The target was a bacterial DUF721 domain-containing protein. Its binding site was largely helical, with hydrophobic and small polar side chains lying among several lysines, and the binder was a nanobody.

Target sequence: MEKVLYTDFVTTESLVGVLLEKKEIKKAITRNNLYKFWGKIAGEKFAKRSKPYSMMTGGVMVVACENAIVAQELTLRKNQLLAKFEPYLKSLKLNVKDLRFDPKKWIAESE

Starting nanobody: EVQLVESGGGLVQAGGSLRLSCVASGINANLDYMAWYRQPPGNERDWVATILLLITQYADSVKGRFTVSRDNAKNTLYLQMNSLEPEDTATYYCWDMDNPIWGQGTLVTVSS

Backbone model:
Amino acid sequence: MEKVLYTDFVTTESLVGVLLEKKEIKKAITRNNLYKFWGKIAGEKFAKRSKPYSMMTGGVMVVACENAIVAQELTLRKNQLLAKFEPYLKSLKLNVKDLRFDPKKWIAESE
Amino acid sequence: EVQLVESGGGLVQAGGSLRLSCVASGINANLDYMAWYRQPPGNERDWVATILLLITQYADSVKGRFTVSRDNAKNTLYLQMNSLEPEDTATYYCWDMDNPIWGQGTLVTVSS
């Protein structure tokens, strides 16, 4: 009896796990496409000195910046960047209302 | 560079169908990341449909009526529009998200 009930429970958790993995895979694919296009939006000057880091609640995308100067320059251009970003967001069915540029999120590639 | 040319627009009665084409040309032309937009008279461009490699997405207003597809051998993106309504009247543009570049547009007019 317990083995049968336990087997059914494990099968149900397996189905939920598969659904969550598909959801996570879909999320990762969408996020990767968004990160791919960030370089086009930020332009040559900032494409290698910034990258999307995370998505916050309320539609705020956090962009990691190489240093505080890059973060300040991008912040000054925020409205222009949001306007360029809009067709990408629509095409990806993503809801981003604001950008936050954060030099504290930059991960240097070397040790 | 990459050029996009839309065609297939015209006048059609409500309930009718139309297929739009977008031919991509140029050294770096590909159809991996493409979208259709439309601009109704006197309004801003609205998103219609997207193709991302093998994934397709549609605006709610066209879902079930419009189908995006491509023929990589012909470097052509298609938009099949069925059950057309007067509200679908617009200039339709294809957009290459990766370059990025817009086509010049093709006018679709749906009469009642």

Every structure and binding outcome described here was computed rather than measured. Residues are numbered sequentially along each chain, not by an antibody scheme.

In the starting model, the nanobody's CDR3 lay against target Phe37, Pro87 and Tyr88, while CDR2 reached target Ile29, Ser91 and Leu92. The framework also took part: Tyr37 hydrogen-bonded to target Ser91 and the Pro87 backbone, and Trp47 rested on target Lys90, Ser91 and Lys93. Each variant was made from and compared with the working design, the best sequence up to that point.

The first variant combined Q57K, D98L and P100E, and was predicted to bind far more weakly. Binder Gln57 had rested against target Lys93, Asp98 had formed a salt bridge with target Lys36 and a backbone hydrogen bond with Lys40, and Pro100 had only grazed target Tyr88. No reliable pose was obtained. Losing the salt bridge and bringing two lysines together may both have been costly, but the substitutions could not be judged separately.

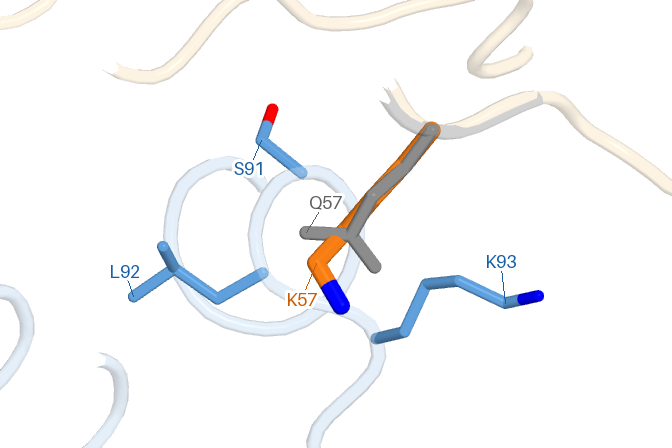
Q57K near target Ser91, Leu92 and Lys93, with the old side chain in gray, the new one in orange and target residues in blue. Each close-up shows one of several predicted models, with close polar atoms joined by dashes; some don't hold up in repeat predictions, and the text doesn't count them.

With T50W, M97Q and D98N together, the modelled interaction became much weaker. Thr50 in CDR2 had hydrogen-bonded to the backbone of target Ser91, and Met97 in CDR3 had fitted against target Phe37, Tyr88 and Ser91. The variant could not be placed with confidence. Added bulk at position 50, polarity at 97 and the loss of charge at 98 were all plausible causes.

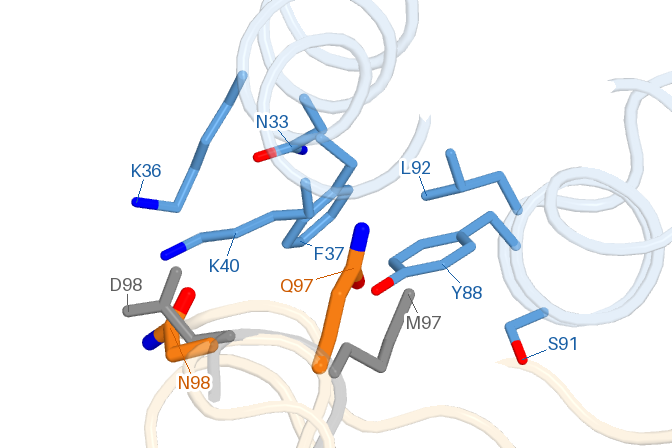
M97Q and D98N with target Lys36, Phe37, Lys40 and Tyr88.

M97Y alone was predicted to diminish binding sharply. The binder's flexible methionine had lain against two target aromatic rings, Phe37 and Tyr88. Tyrosine gave no dependable complex, perhaps because its broad, rigid ring could not fit the same space.

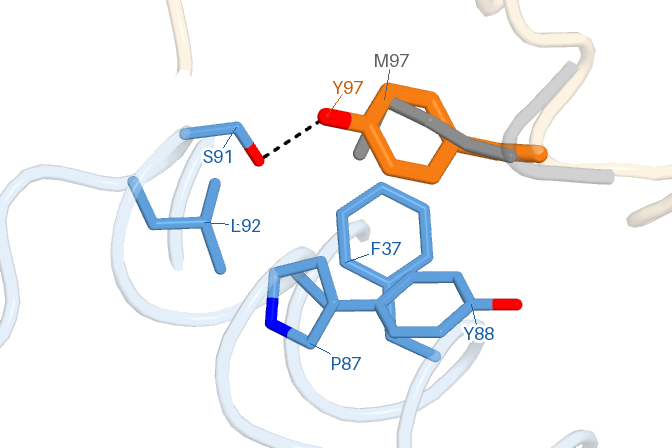
M97Y among target Phe37, Tyr88, Ser91 and Leu92.

The CDR3 substitution W95Q made the modelled interaction far weaker. Binder Trp95 had covered target Pro87 and Tyr88, and with glutamine the pose became uncertain. Proline rings pack well on aromatic faces, and a small amide probably could not replace that surface.

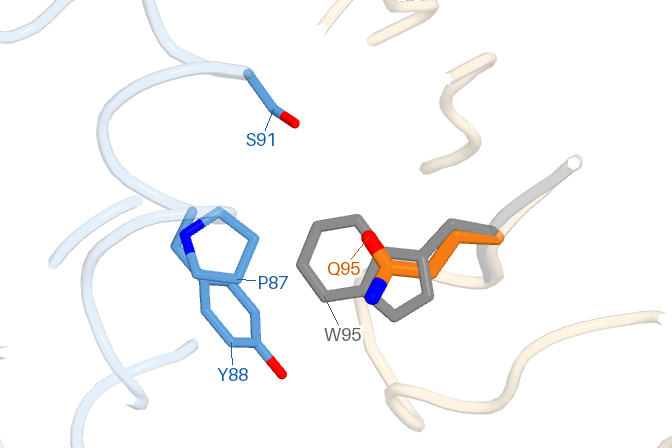
W95Q beside target Pro87, Tyr88 and Ser91.

Y58I, in CDR2, left predicted binding about the same. Tyrosine and isoleucine each only brushed target Lys93, suggesting that this side chain contributed little. A new contact between binder Tyr37 and target Lys90 brought no clear benefit, and the starting sequence remained the working design.

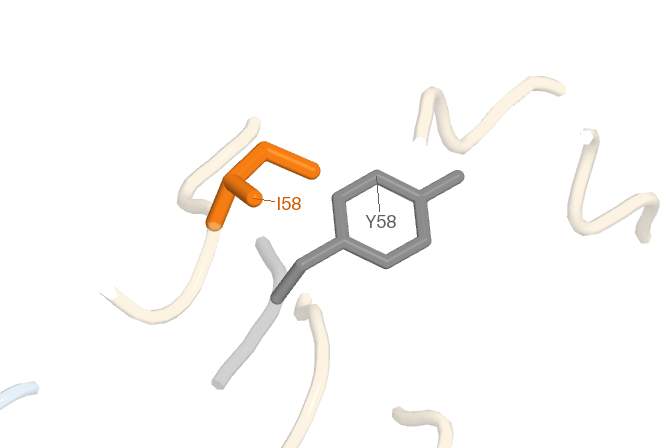
Y58I, with no target residue near enough to be drawn.

The L52D variant was predicted to bind much more weakly. Leu52 in CDR2 had made a hydrophobic contact with target Leu92, whereas aspartate yielded no trustworthy pose. A carboxylate is costly to strip of water, and this nonpolar neighbour probably offered nothing in return, despite the lysines elsewhere in the site.

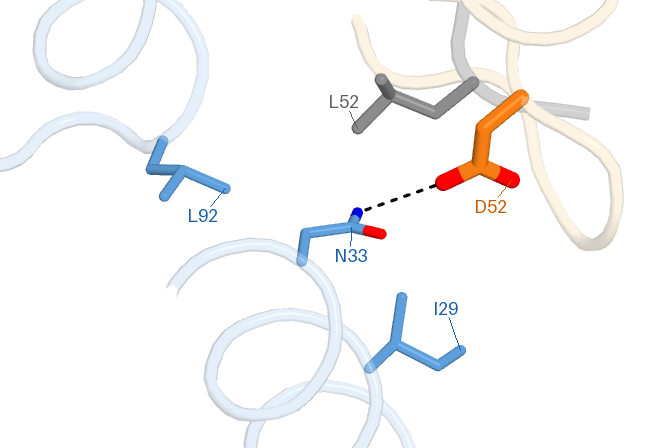
L52D with target Ile29, Asn33 and Leu92.

Y33E, in CDR1, was predicted to diminish binding. The binder's tyrosine had spanned target Asn33, Lys36 and Phe37. Glutamate kept the Phe37 contact and formed a salt bridge with Lys36, while binder Gln57 gained a contact with target Lys26. The new charge pair apparently did not make up for losing the ring and its contact with target Asn33.

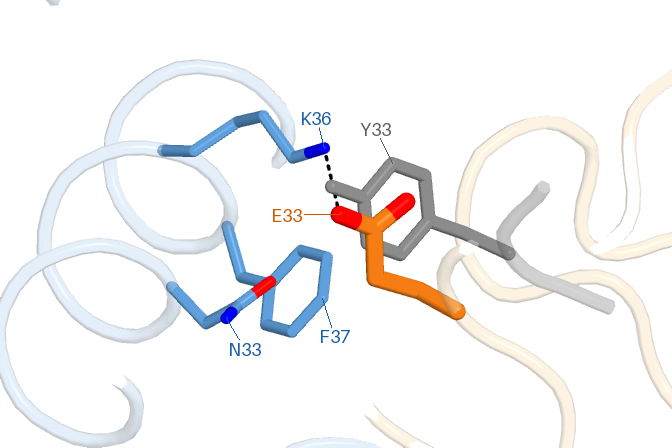
Y33E facing target Asn33, Lys36 and Phe37.

With M97S, the modelled interaction grew far weaker. No convincing complex emerged, and serine was probably too short and polar to reproduce the methionine's packing against target Phe37 and Tyr88. Taken with M97Y, this suggested a space that needed filling but had limited room.

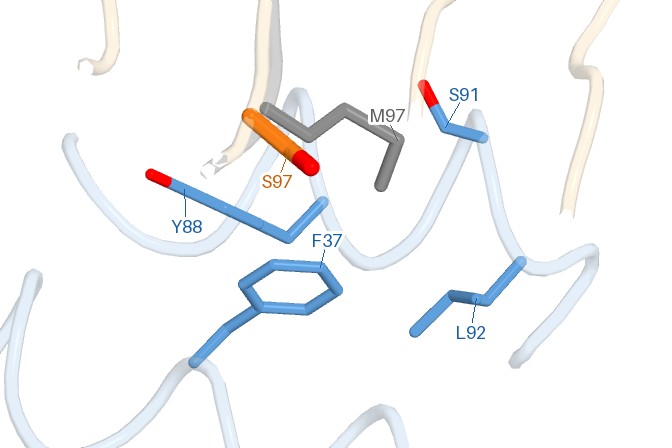
M97S near target Phe37, Tyr88, Ser91 and Leu92.

Y33I was predicted to diminish binding greatly. Where binder Tyr33 had met target Asn33, Lys36 and Phe37, no contacts could be reliably assigned to isoleucine. Its shorter, branched side chain has no polar tip, and so may have suited this partly polar patch less well than either tyrosine or glutamate.

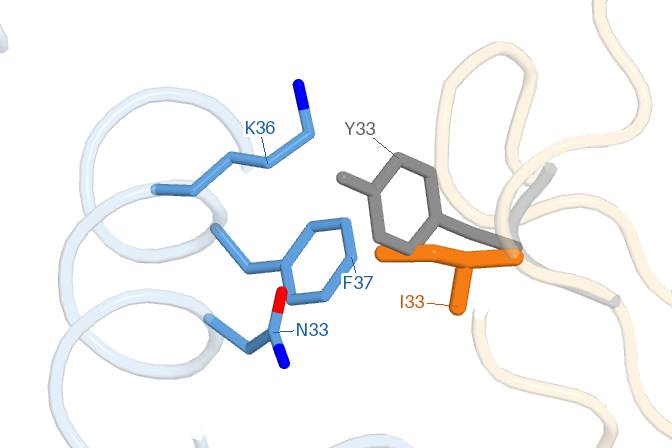
Y33I beside target Asn33, Lys36 and Phe37.

I55L, in CDR2, was predicted to boost binding. Binder Ile55 had touched only target Ile29, whereas leucine also reached Leu20 and Lys26. Moving the branch point one carbon away from the backbone apparently let an equally hydrophobic side chain fit this surface better. Binder Tyr37 lost its packing against target Pro87, but I55L was carried into the working design.

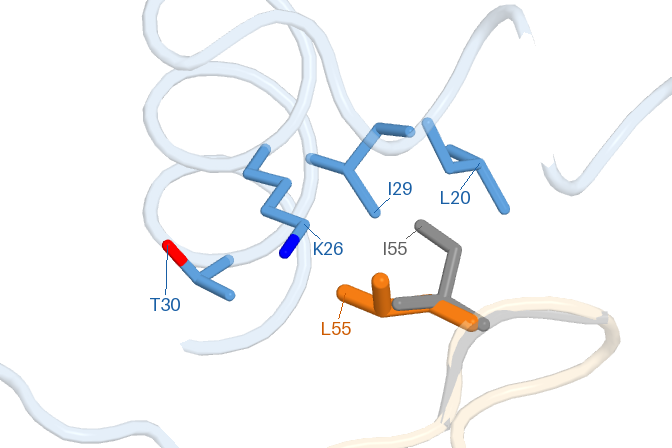
I55L with target Leu20, Lys26, Ile29 and Thr30.

A variant carrying A35R, T50L and L55Q was predicted to bind far more weakly than the new working design. It put a long cation where binder Ala35 had skimmed target Ser91, removed the hydroxyl of binder Thr50 beside the same serine, and made the side chain facing target Leu20 and Ile29 polar. The pose was unresolved, and any of these changes could have contributed.

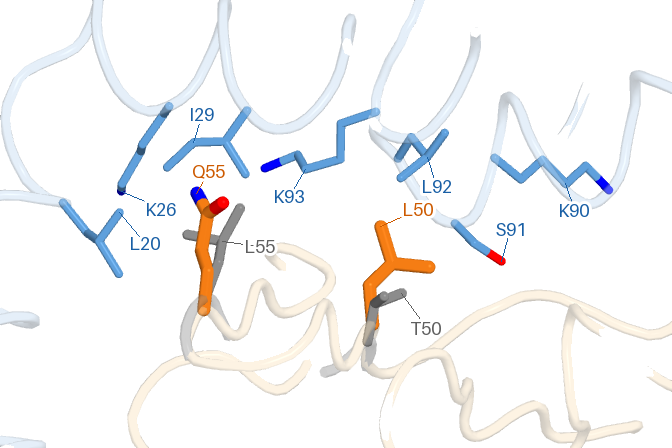
L55Q and T50L with target Leu20, Lys26, Ile29, Ser91 and Leu92.

A35E by itself made the modelled interaction much weaker. This CDR1 alanine had made only marginal contact with target Ser91, so lost packing hardly explained the result. Glutamate gave no reliable pose, possibly because there was little room there for a larger, charged group.

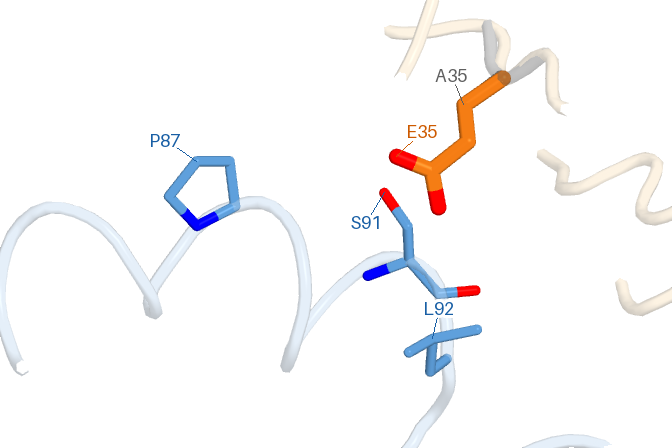
A35E near target Pro87, Ser91 and Leu92.

The M97L variant was predicted to bind more weakly. In the working design, binder Met97 touched target Phe37, Tyr88, Ser91 and Leu92. Leucine kept the aromatic contacts and the backbone hydrogen bond with Tyr88 but no longer reached Ser91 or Leu92, and binder Tyr33 lost contact with target Phe37. Hydrophobicity thus seemed to preserve the pose, while the fuller fit required methionine's longer, unbranched chain.

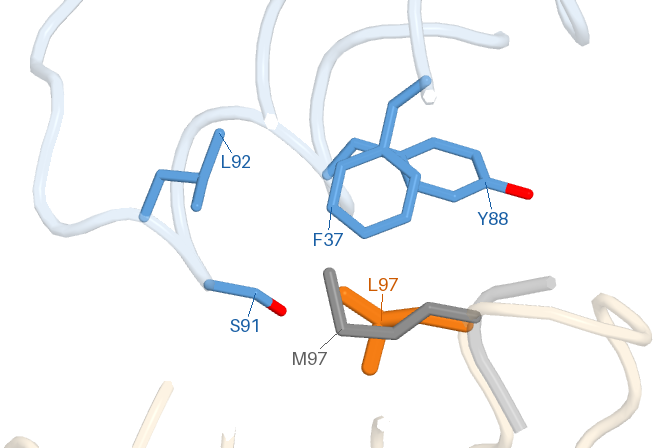
M97L among target Phe37, Tyr88, Ser91 and Leu92.

W95K was predicted to diminish binding severely. The binder's indole was again removed from target Pro87 and Tyr88, and the complex could not be modelled with confidence. Like glutamine, lysine lacks a flat aromatic face, and its charge may have been a further liability at this basic site.

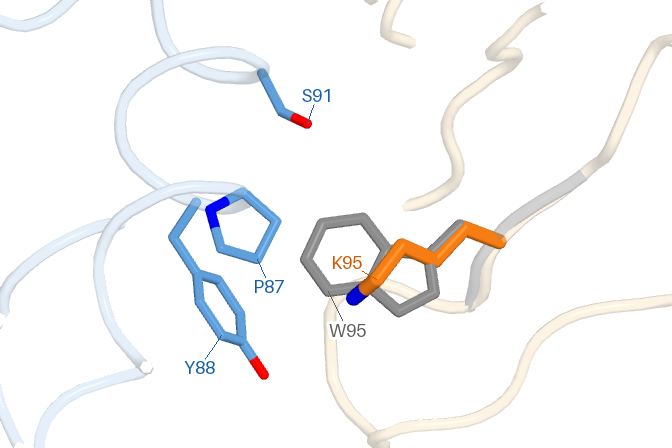
W95K next to target Pro87, Tyr88 and Ser91.

With T50Q, the modelled interaction became far weaker. Binder Thr50 had sat against target Ser91 and hydrogen-bonded to its backbone; the variant had no well-defined pose. Glutamine can also form hydrogen bonds, but its extra length probably put the polar group beyond so close a partner.

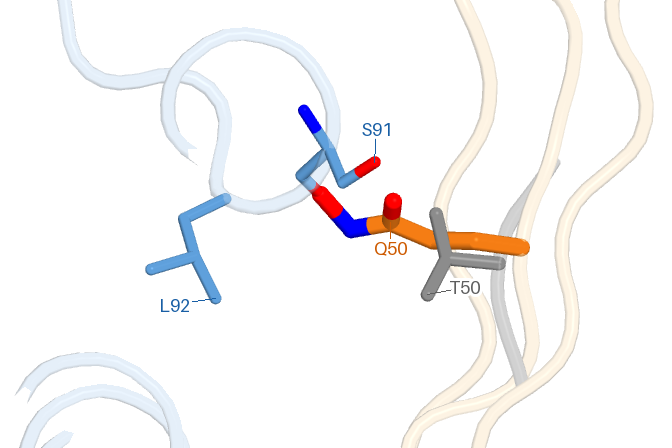
T50Q beside target Ser91 and Leu92.

D98E left the modelled interaction essentially unchanged. Glutamate reproduced the binder aspartate's salt bridge with target Lys36, its packing against Phe37 and its backbone hydrogen bond with Lys40, while binder Tyr37 picked up target Lys90. The extra methylene appeared to be tolerated, but the variant was not adopted.

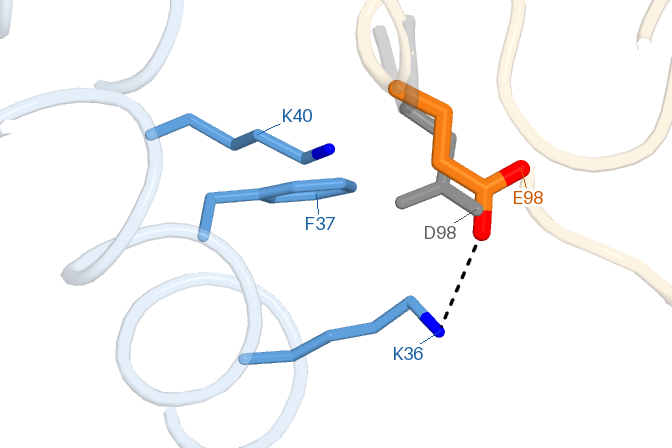
D98E with target Lys36, Phe37 and Lys40.

The variant combining Y33K, Q57L and D98E was predicted to bind more tightly. Binder Lys33 kept the contact with target Phe37 and hydrogen-bonded to Asn33, although it lay near the like charge of Lys36. Binder Leu57 met target Leu92, where glutamine had leaned on Lys93, and Glu98 retained only the backbone hydrogen bond with target Lys40. Target Lys93 gained a backbone hydrogen bond with binder Tyr58 and a salt bridge with framework Asp60.

The new leucine pairing and the bonds to Lys93 may have outweighed the lost salt bridge with Lys36. No single substitution could be credited, although D98E alone had been neutral. All three were carried forward.

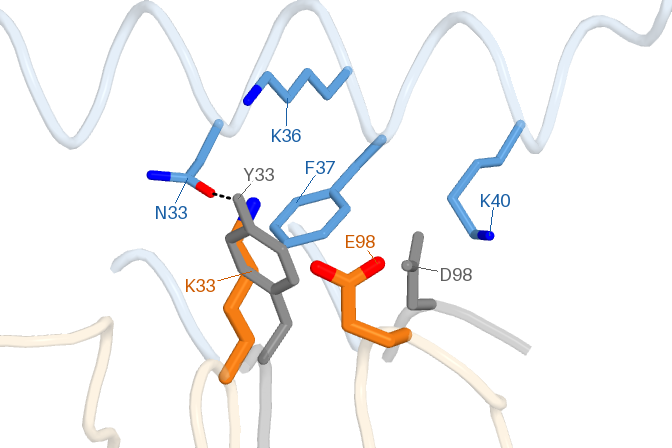
Y33K and D98E with target Asn33, Lys36, Phe37 and Lys40.

The best design overall therefore carried Y33K, I55L, Q57L and D98E. It was predicted to bind far more tightly than the starting nanobody, and its interface was modelled with moderate confidence.

Final nanobody: EVQLVESGGGLVQAGGSLRLSCVASGINANLDKMAWYRQPPGNERDWVATILLLLTLYADSVKGRFTVSRDNAKNTLYLQMNSLEPEDTATYYCWDMENPIWGQGTLVTVSS

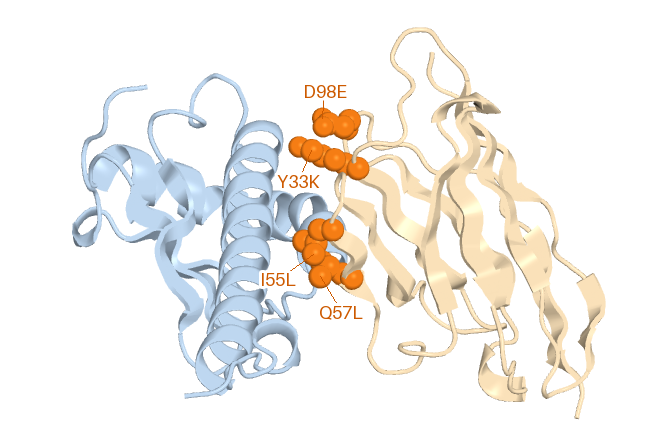
The final complex, with the target in pale blue, the binder in pale orange and the side chains that differ from the start as orange spheres.

Against this target, the predictions favored a binder with a broad aromatic at position 95, over target Pro87 and Tyr88, and a long, flexible methionine at 97, against Phe37 and Tyr88. Beside target Ser91 they favored compact residues, Thr50 and Ala35. Framework Tyr37 and Trp47 also lined that region but were never varied. In CDR2, the preferred design presented leucines at 52, 55 and 57 to the surface around target Ile29 and Leu92.

Position 33 seemed to suit a long side chain with a polar end that could reach both target Asn33 and Phe37, as tyrosine did and lysine did in combination, while position 98 accepted either acid. The predictions argued against replacing Trp95 or Met97, enlarging residues 35 or 50, and trading packing contacts for negative charge simply because the site was rich in lysine.